The target is a phosphate ABC transporter substrate-binding protein from Thalassotalea.

Target sequence: MRNVKGLLILVLWLFAPLSWGQEDMVVVMSKGTPIQTLSKSEVIDIFMGKYTAFPNGELAIAVELSGEPEIRQLFYKKLINRSLASVNAYWARLKFSGRKRSVVDQDSVGEVIAYLEKNPLAIGYIPISSLNDSLKVVYRLNE

Starting minibinder sequence: MSKMEKMMSLLNRLLKEGLITHDEYMEKLVKFYVEEGPVSEEEFKAIVRRKFPGFTDYQVDGFYVWFMEEVEEYLARQ

Every structure and outcome described here is a computed prediction, and none rests on a binding measurement.

## Variant 1: position 54

With p.Gly54Asp, computed binding goes up relative to the starting design. Gly54, in a binder loop, only grazes the target's Lys95, whereas the aspartate forms a salt bridge with it. Glycine has no side chain to offer the lysine's positive charge, so the added carboxylate is the likely source of the gain. This variant becomes the running best.

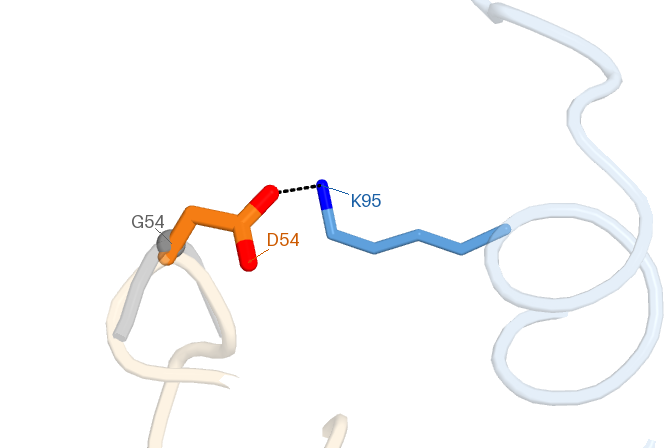
Close-up of p.Gly54Asp with target Lys95, showing the old residue in gray, the new side chain in orange and the target residue in blue. In every panel, a dashed line is a polar contact in that particular model; the text follows the consensus of the predictions, so the two can differ.

## Variant 2: position 25

The mutation p.Tyr25Asn sends computed binding sharply down. Tyr25, in the binder's second helix, rests against the target's Phe96; with asparagine there, the complex cannot be modelled with confidence. A short, polar amide is probably a poor substitute for a broad ring beside this hydrophobic side chain. The running best keeps its tyrosine.

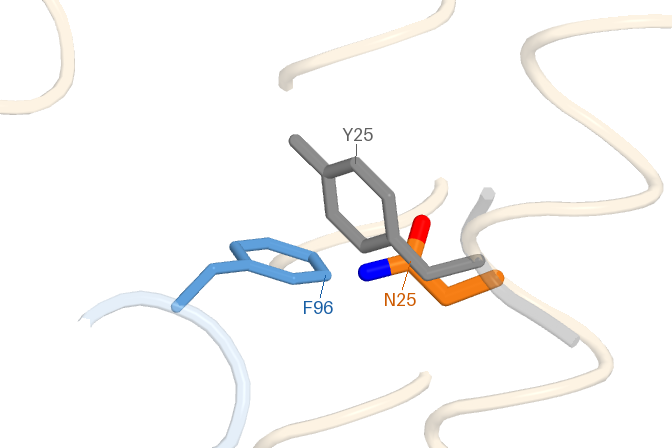
The p.Tyr25Asn variant laid onto the earlier design's pose, with target Phe96.

## Variant 3: position 52

For p.Phe52Val, computed binding goes down by a wide margin. Phe52 lies in a binder loop and also leans on the target's Phe96, but the valine variant has no reliable placement on the target. Valine is hydrophobic too, which suggests that the position needs the reach or flat face of phenylalanine as well as its nonpolar character. The mutation is discarded.

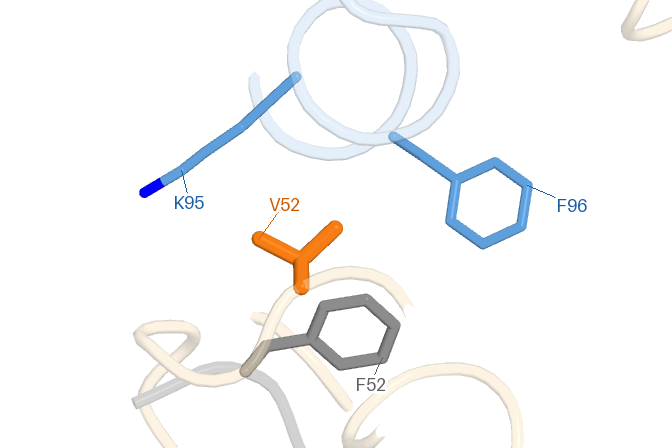
Close-up of p.Phe52Val with target Lys95 and Phe96.

## Variant 4: position 63

Introducing p.Phe63Leu leaves computed binding about level. Phe63, in the binder's fourth helix, contacts the target's Phe96, and leucine meets both Phe96 and Arg93. An aliphatic side chain thus seems able to replace this ring. The binder adopts a different pose, however, so the Arg93 contact may reflect that shift as much as the leucine itself. The running best is unchanged.

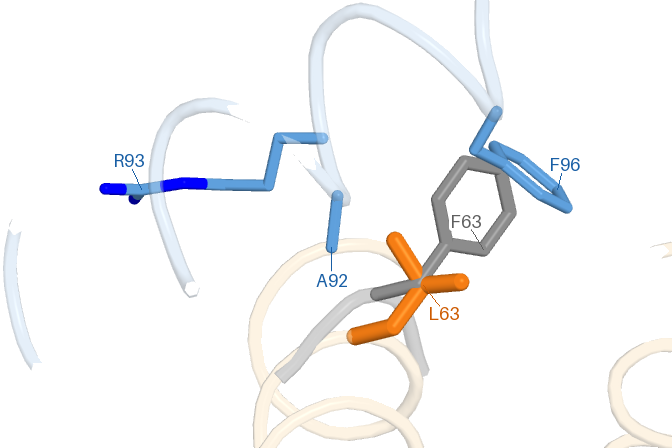
Close-up of p.Phe63Leu with target Ala92, Arg93 and Phe96, the old binder laid onto the new pose.

## Variant 5: position 66

Computed binding goes down steeply with p.Trp66Leu. From the binder's fourth helix, Trp66 spreads across Ala89, Arg93 and Phe96 of a target helix. With leucine, no trustworthy arrangement of the complex emerges. The smaller, branched side chain presumably cannot cover this stretch of surface as a flat ring system does, and tryptophan is retained.

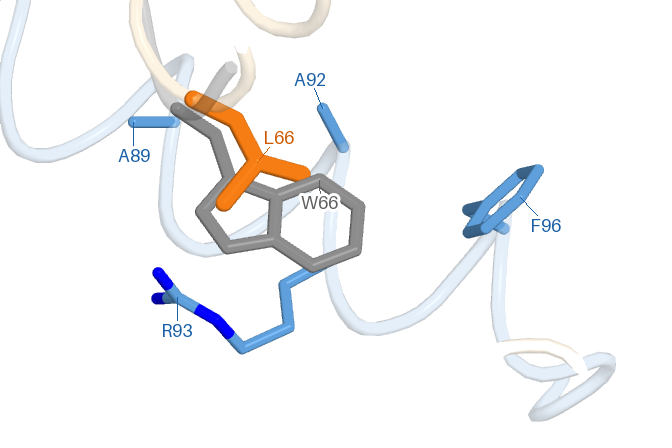
Close-up of p.Trp66Leu with target Ala89, Ala92, Arg93 and Phe96.

## Variant 6: position 62

When p.Gly62Thr is made, computed binding goes far down. Gly62, in the binder's fourth helix, just brushes the target's Asn88, Ala89 and Ala92, and the threonine variant cannot be positioned with any certainty. Glycine probably lets the two helices approach closely, leaving too little room for a branched side chain. A residue that makes very little contact can therefore still matter, and Gly62 stays.

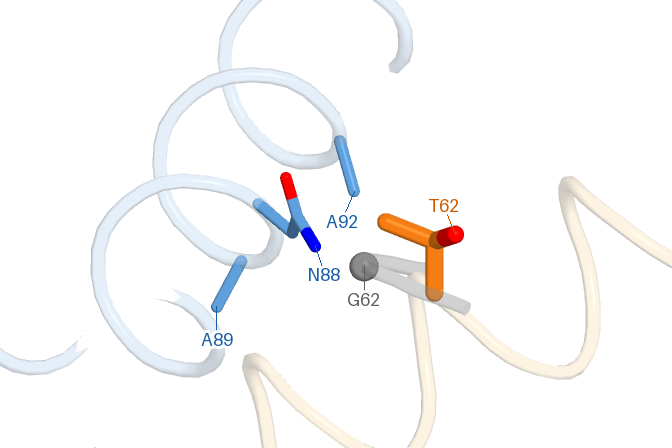
Close-up of p.Gly62Thr with target Asn88, Ala89 and Ala92.

## Variant 7: position 66

The substitution p.Trp66Gln takes computed binding a long way down. In place of the tryptophan's packing against target Ala89, Arg93 and Phe96, the prediction offers no dependable binding geometry. Glutamine can form hydrogen bonds, but it is narrow and polar, and likely makes a poor cover for an alanine methyl group and a phenyl ring. It is not carried forward.

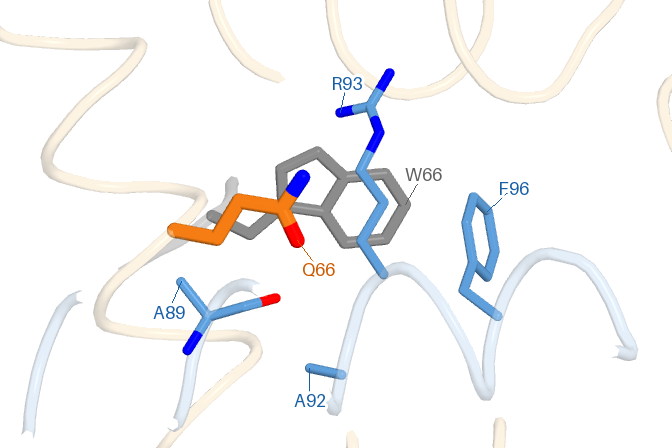
Close-up of p.Trp66Gln with target Ala89, Ala92, Arg93 and Phe96.

## Variant 8: position 52

With p.Phe52Arg, computed binding goes down heavily. The binder loses the phenylalanine that meets target Phe96, and its placement becomes uncertain. Arginine has the length that valine lacks, but brings a positive charge close to Phe96 and its neighbour Lys95. Taken together, these variants suggest that the position needs both bulk and hydrophobicity. Phe52 remains in the running best.

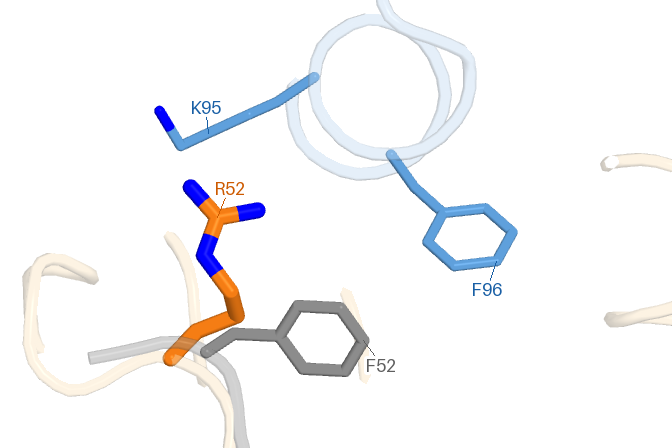
The p.Phe52Arg variant laid onto the earlier design's pose, with target Lys95 and Phe96.

## Variant 9: position 66

Under p.Trp66Lys, computed binding goes down markedly. The indole that covers target Ala89, Arg93 and Phe96 gives way to a flexible chain, and no convincing complex is predicted. Lysine's charge may be unwelcome near Arg93, but uncharged leucine and glutamine also fare very poorly, so the missing aromatic surface is the simpler explanation. The running best stands.

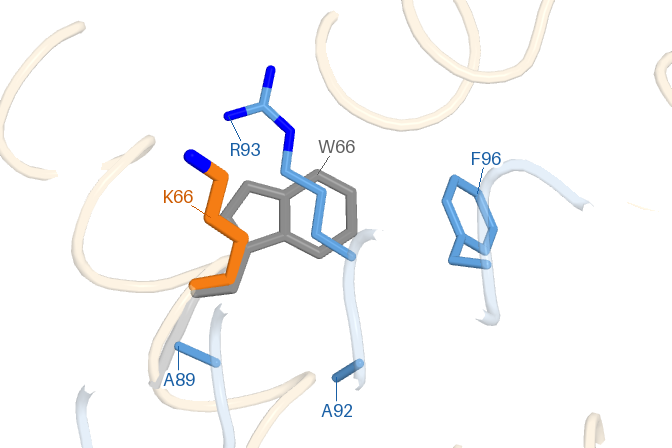
The p.Trp66Lys variant laid onto the earlier design's pose, with target Ala89, Ala92, Arg93 and Phe96.

## Variant 10: position 25

The mutation p.Tyr25His brings computed binding down. Histidine still packs against the target's Phe96, as tyrosine does, and the binder's Leu15 now touches Phe96 too. The contacts alone therefore do not explain the decline. A smaller, more polar ring may shield Phe96 less well, which would fit histidine falling between tyrosine and asparagine in outcome. Tyr25 is kept.

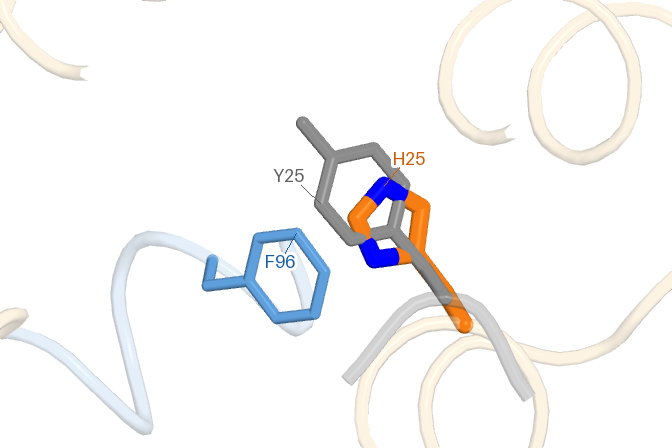
Close-up of p.Tyr25His with target Phe96.

## Variant 11: position 55

Computed binding goes down with p.Phe55Gln. Phe55, in a binder loop, lies against the target's Lys95, which glutamine hardly reaches. The effects spread: binder Asp54 loses its salt bridge with Lys95, Gln59 stops packing against that lysine, and Phe52 parts from target Phe96, although Trp66 gains a contact with target Ala92. The ring appears to support the lysine's hydrocarbon stem and to organise the surrounding binder residues. The mutation is set aside.

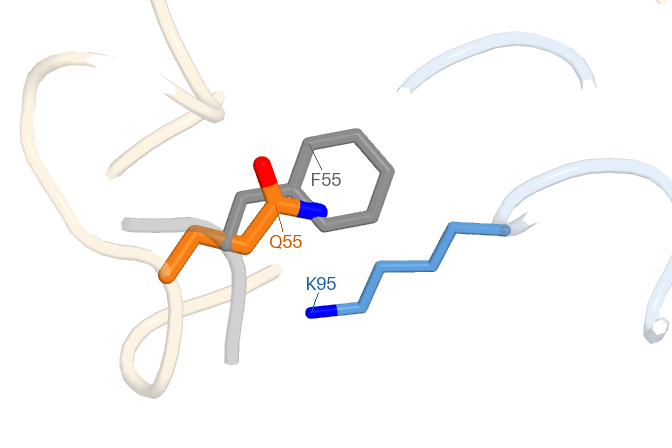
Close-up of p.Phe55Gln with target Lys95.

## Variant 12: position 56

For p.Thr56His, computed binding goes up. Thr56, in a binder loop, makes only glancing contact with Asp105 on a target strand. Histidine packs against Asp105 and against Ser66 in a target loop, while the binder's Tyr58 picks up a contact with target Glu64. The larger, polar ring probably reaches across a gap that threonine leaves open, and suits this hydrophilic surface. His56 joins Asp54 in the running best.

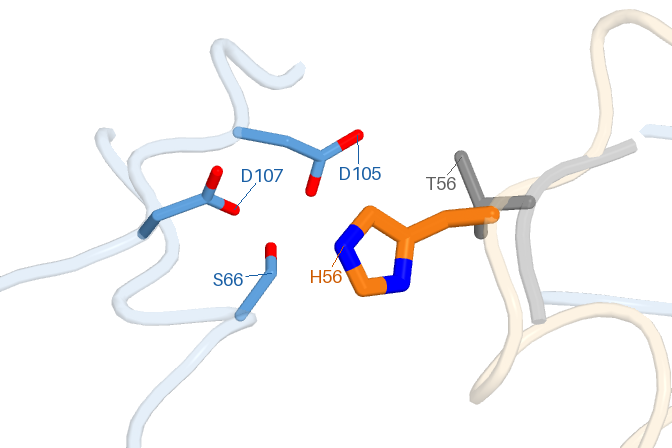
Close-up of p.Thr56His with target Ser66, Asp105 and Asp107.

## Variant 13: position 59

Introducing p.Gln59Leu moves computed binding up. Gln59, in the binder's fourth helix, packs against the target's Lys95 and hydrogen-bonds to it. Leucine gives up that bond but nestles against Trp91 and Ala92 as well as Lys95; elsewhere, binder Tyr58 loses its contact with target Glu64. An indole, a methyl group and a lysine stem make a largely nonpolar site, where filling the space seems to be worth more than the hydrogen bond. Leu59 is carried forward with Asp54 and His56.

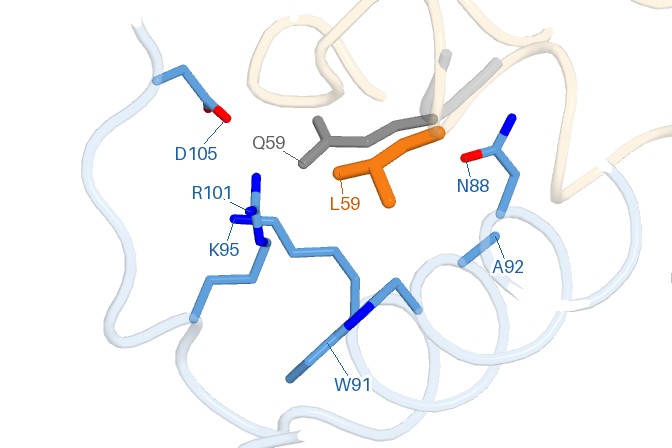
Close-up of p.Gln59Leu with target Asn88, Trp91, Ala92, Lys95, Arg101 and Asp105.

## Variant 14: position 58

With p.Tyr58Ser, computed binding goes down. In the running best, Tyr58 extends from the binder's fourth helix to target Ser66, Arg72, Asn88 and Asp105, and forms a hydrogen bond with Asp105. Serine retains only faint contact with Arg72 and Asn88. Both side chains carry a hydroxyl, so the difference probably lies in the ring, which supplies packing surface and holds that hydroxyl far from the backbone. Tyrosine stays.

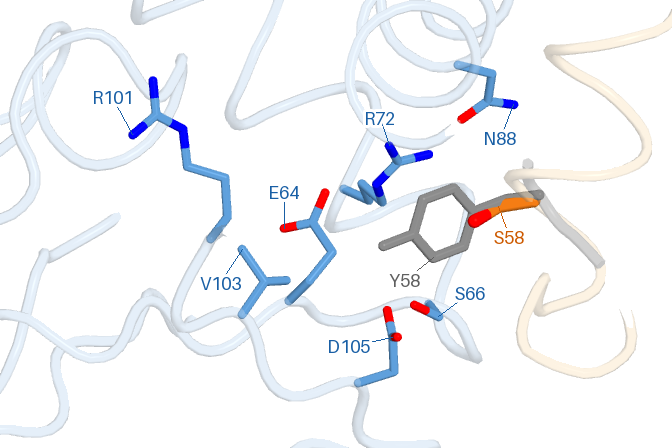
Close-up of p.Tyr58Ser with target Glu64, Ser66, Arg72, Asn88, Arg101, Val103 and Asp105.

## Variant 15: position 25

The substitution p.Tyr25Trp leaves computed binding essentially unchanged. Tryptophan takes over the tyrosine's contact with target Phe96, and binder Leu15 also comes to rest on Phe96. That Leu15 contact appears with histidine as well, so it is a poor guide to the outcome. A large aromatic side chain seems sufficient here, with no evident reward for exceeding tyrosine's size. The running best keeps Tyr25.

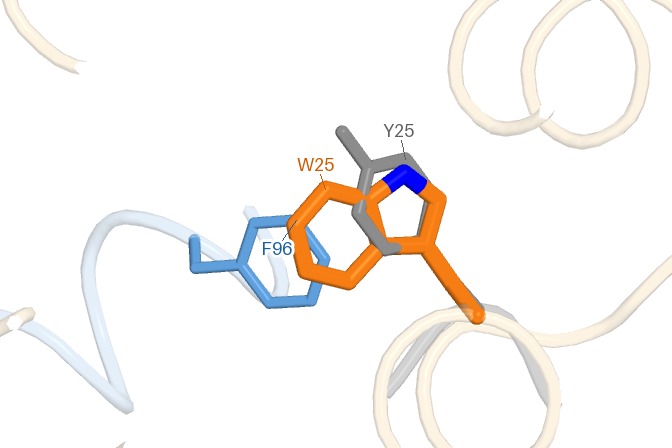
Close-up of p.Tyr25Trp with target Phe96.

## Variant 16: position 63

Computed binding holds roughly steady with p.Phe63Met. Methionine lies against the target's Phe96 just as phenylalanine does. Together with the leucine result, this suggests that the position accepts sizeable hydrophobic side chains whether or not they are aromatic. With no clear gain, Phe63 remains.

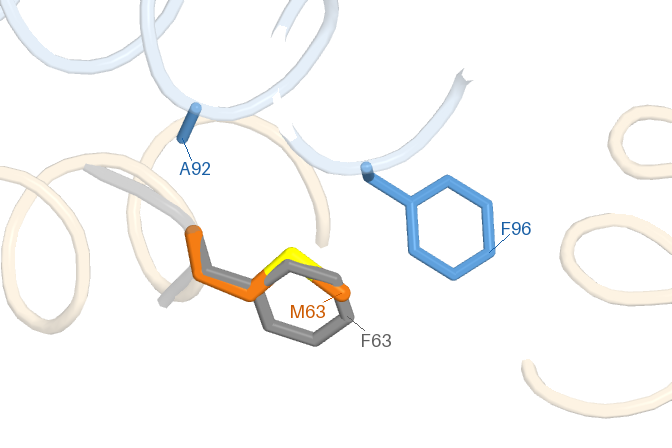
Close-up of p.Phe63Met with target Ala92 and Phe96.

## Variant 17: position 66

For p.Trp66Tyr, computed binding stays about where it was. Tyrosine preserves the packing against target Ala89 and Arg93 but lacks the tryptophan's contact with Phe96. Set beside leucine, glutamine and lysine, this implies that the important feature is an aromatic face over Ala89 and Arg93, while reaching Phe96 from this position is dispensable. The running best continues with Trp66.

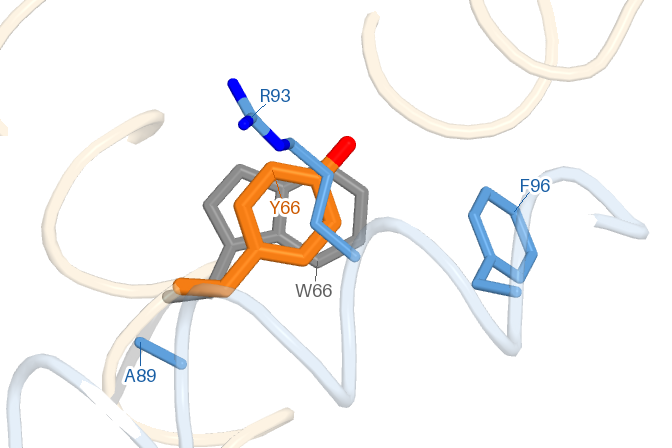
Close-up of p.Trp66Tyr with target Ala89, Arg93 and Phe96.

## Variant 18: position 25

The mutation p.Tyr25Asp drives computed binding far down. Whereas tyrosine sits against target Phe96, aspartate makes no lasting contact with the target. The binder also loses the salt bridge from Asp54 to target Lys95 and the packing of Leu59 against target Ala92 and Lys95. As with asparagine, a short polar group probably cannot cover Phe96, and the neighbouring interface seems to loosen in consequence. The mutation is not retained.

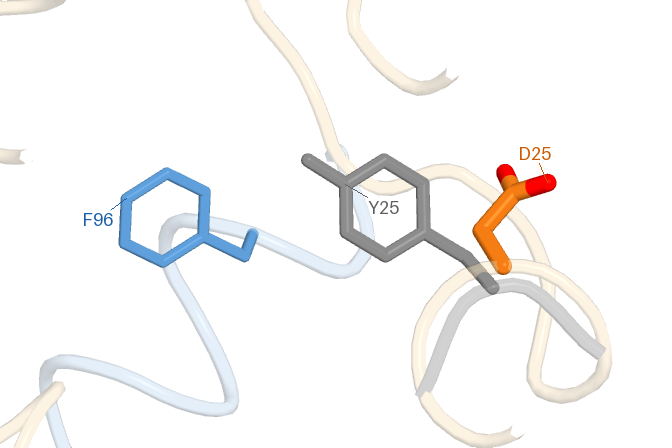
Close-up of p.Tyr25Asp with target Phe96.

## The resulting design

The best design overall is variant 13, which carries p.Gly54Asp + p.Thr56His + p.Gln59Leu. Its computed binding is far above that of the starting design, and its interface is predicted with confidence.

Final sequence: MSKMEKMMSLLNRLLKEGLITHDEYMEKLVKFYVEEGPVSEEEFKAIVRRKFPDFHDYLVDGFYVWFMEEVEEYLARQ

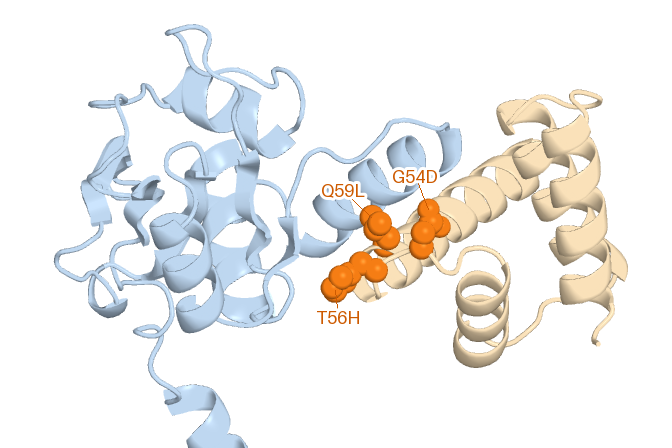
The whole final complex, with the target in pale blue, the binder in pale orange and the side chains of p.Gly54Asp + p.Thr56His + p.Gln59Leu as orange spheres.

## What the predictions favor

The predictions favor a binder that surrounds the target's Phe96 with large hydrophobic side chains. Binder position 25 does best with tyrosine or tryptophan, position 52 prefers phenylalanine to valine or arginine, and position 63 accepts phenylalanine, methionine or, in a changed pose, leucine. Binder His22 also packs against target Phe96 and Ser97 and hydrogen-bonds to the Phe96 backbone, although no variant tests its contribution.

Along the same target helix, Ala89 and Arg93 call for an aromatic residue at binder position 66, either tryptophan or tyrosine, with the untested Val65 also touching Ala89. The close approach at position 62 appears to suit glycine. The target's Lys95 is best served in two ways at once: binder Asp54 pairs with its charge, while Phe55 and Leu59 pack against it, the leucine extending to target Trp91 and Ala92. At the more polar patch around target Asp105, the models favor rings bearing polar groups, namely histidine at binder position 56 and tyrosine at 58.

The changes to avoid are small or strongly polar residues at binder position 25, short or charged ones at 52, non-aromatic ones at 66, a branched side chain such as threonine at 62, and the exchange of the rings at 55 and 58 for smaller polar groups. Computed binding goes up when the aromatic core is left intact and the residues at its edge are matched to the charge, shape and polarity of the target surface they face.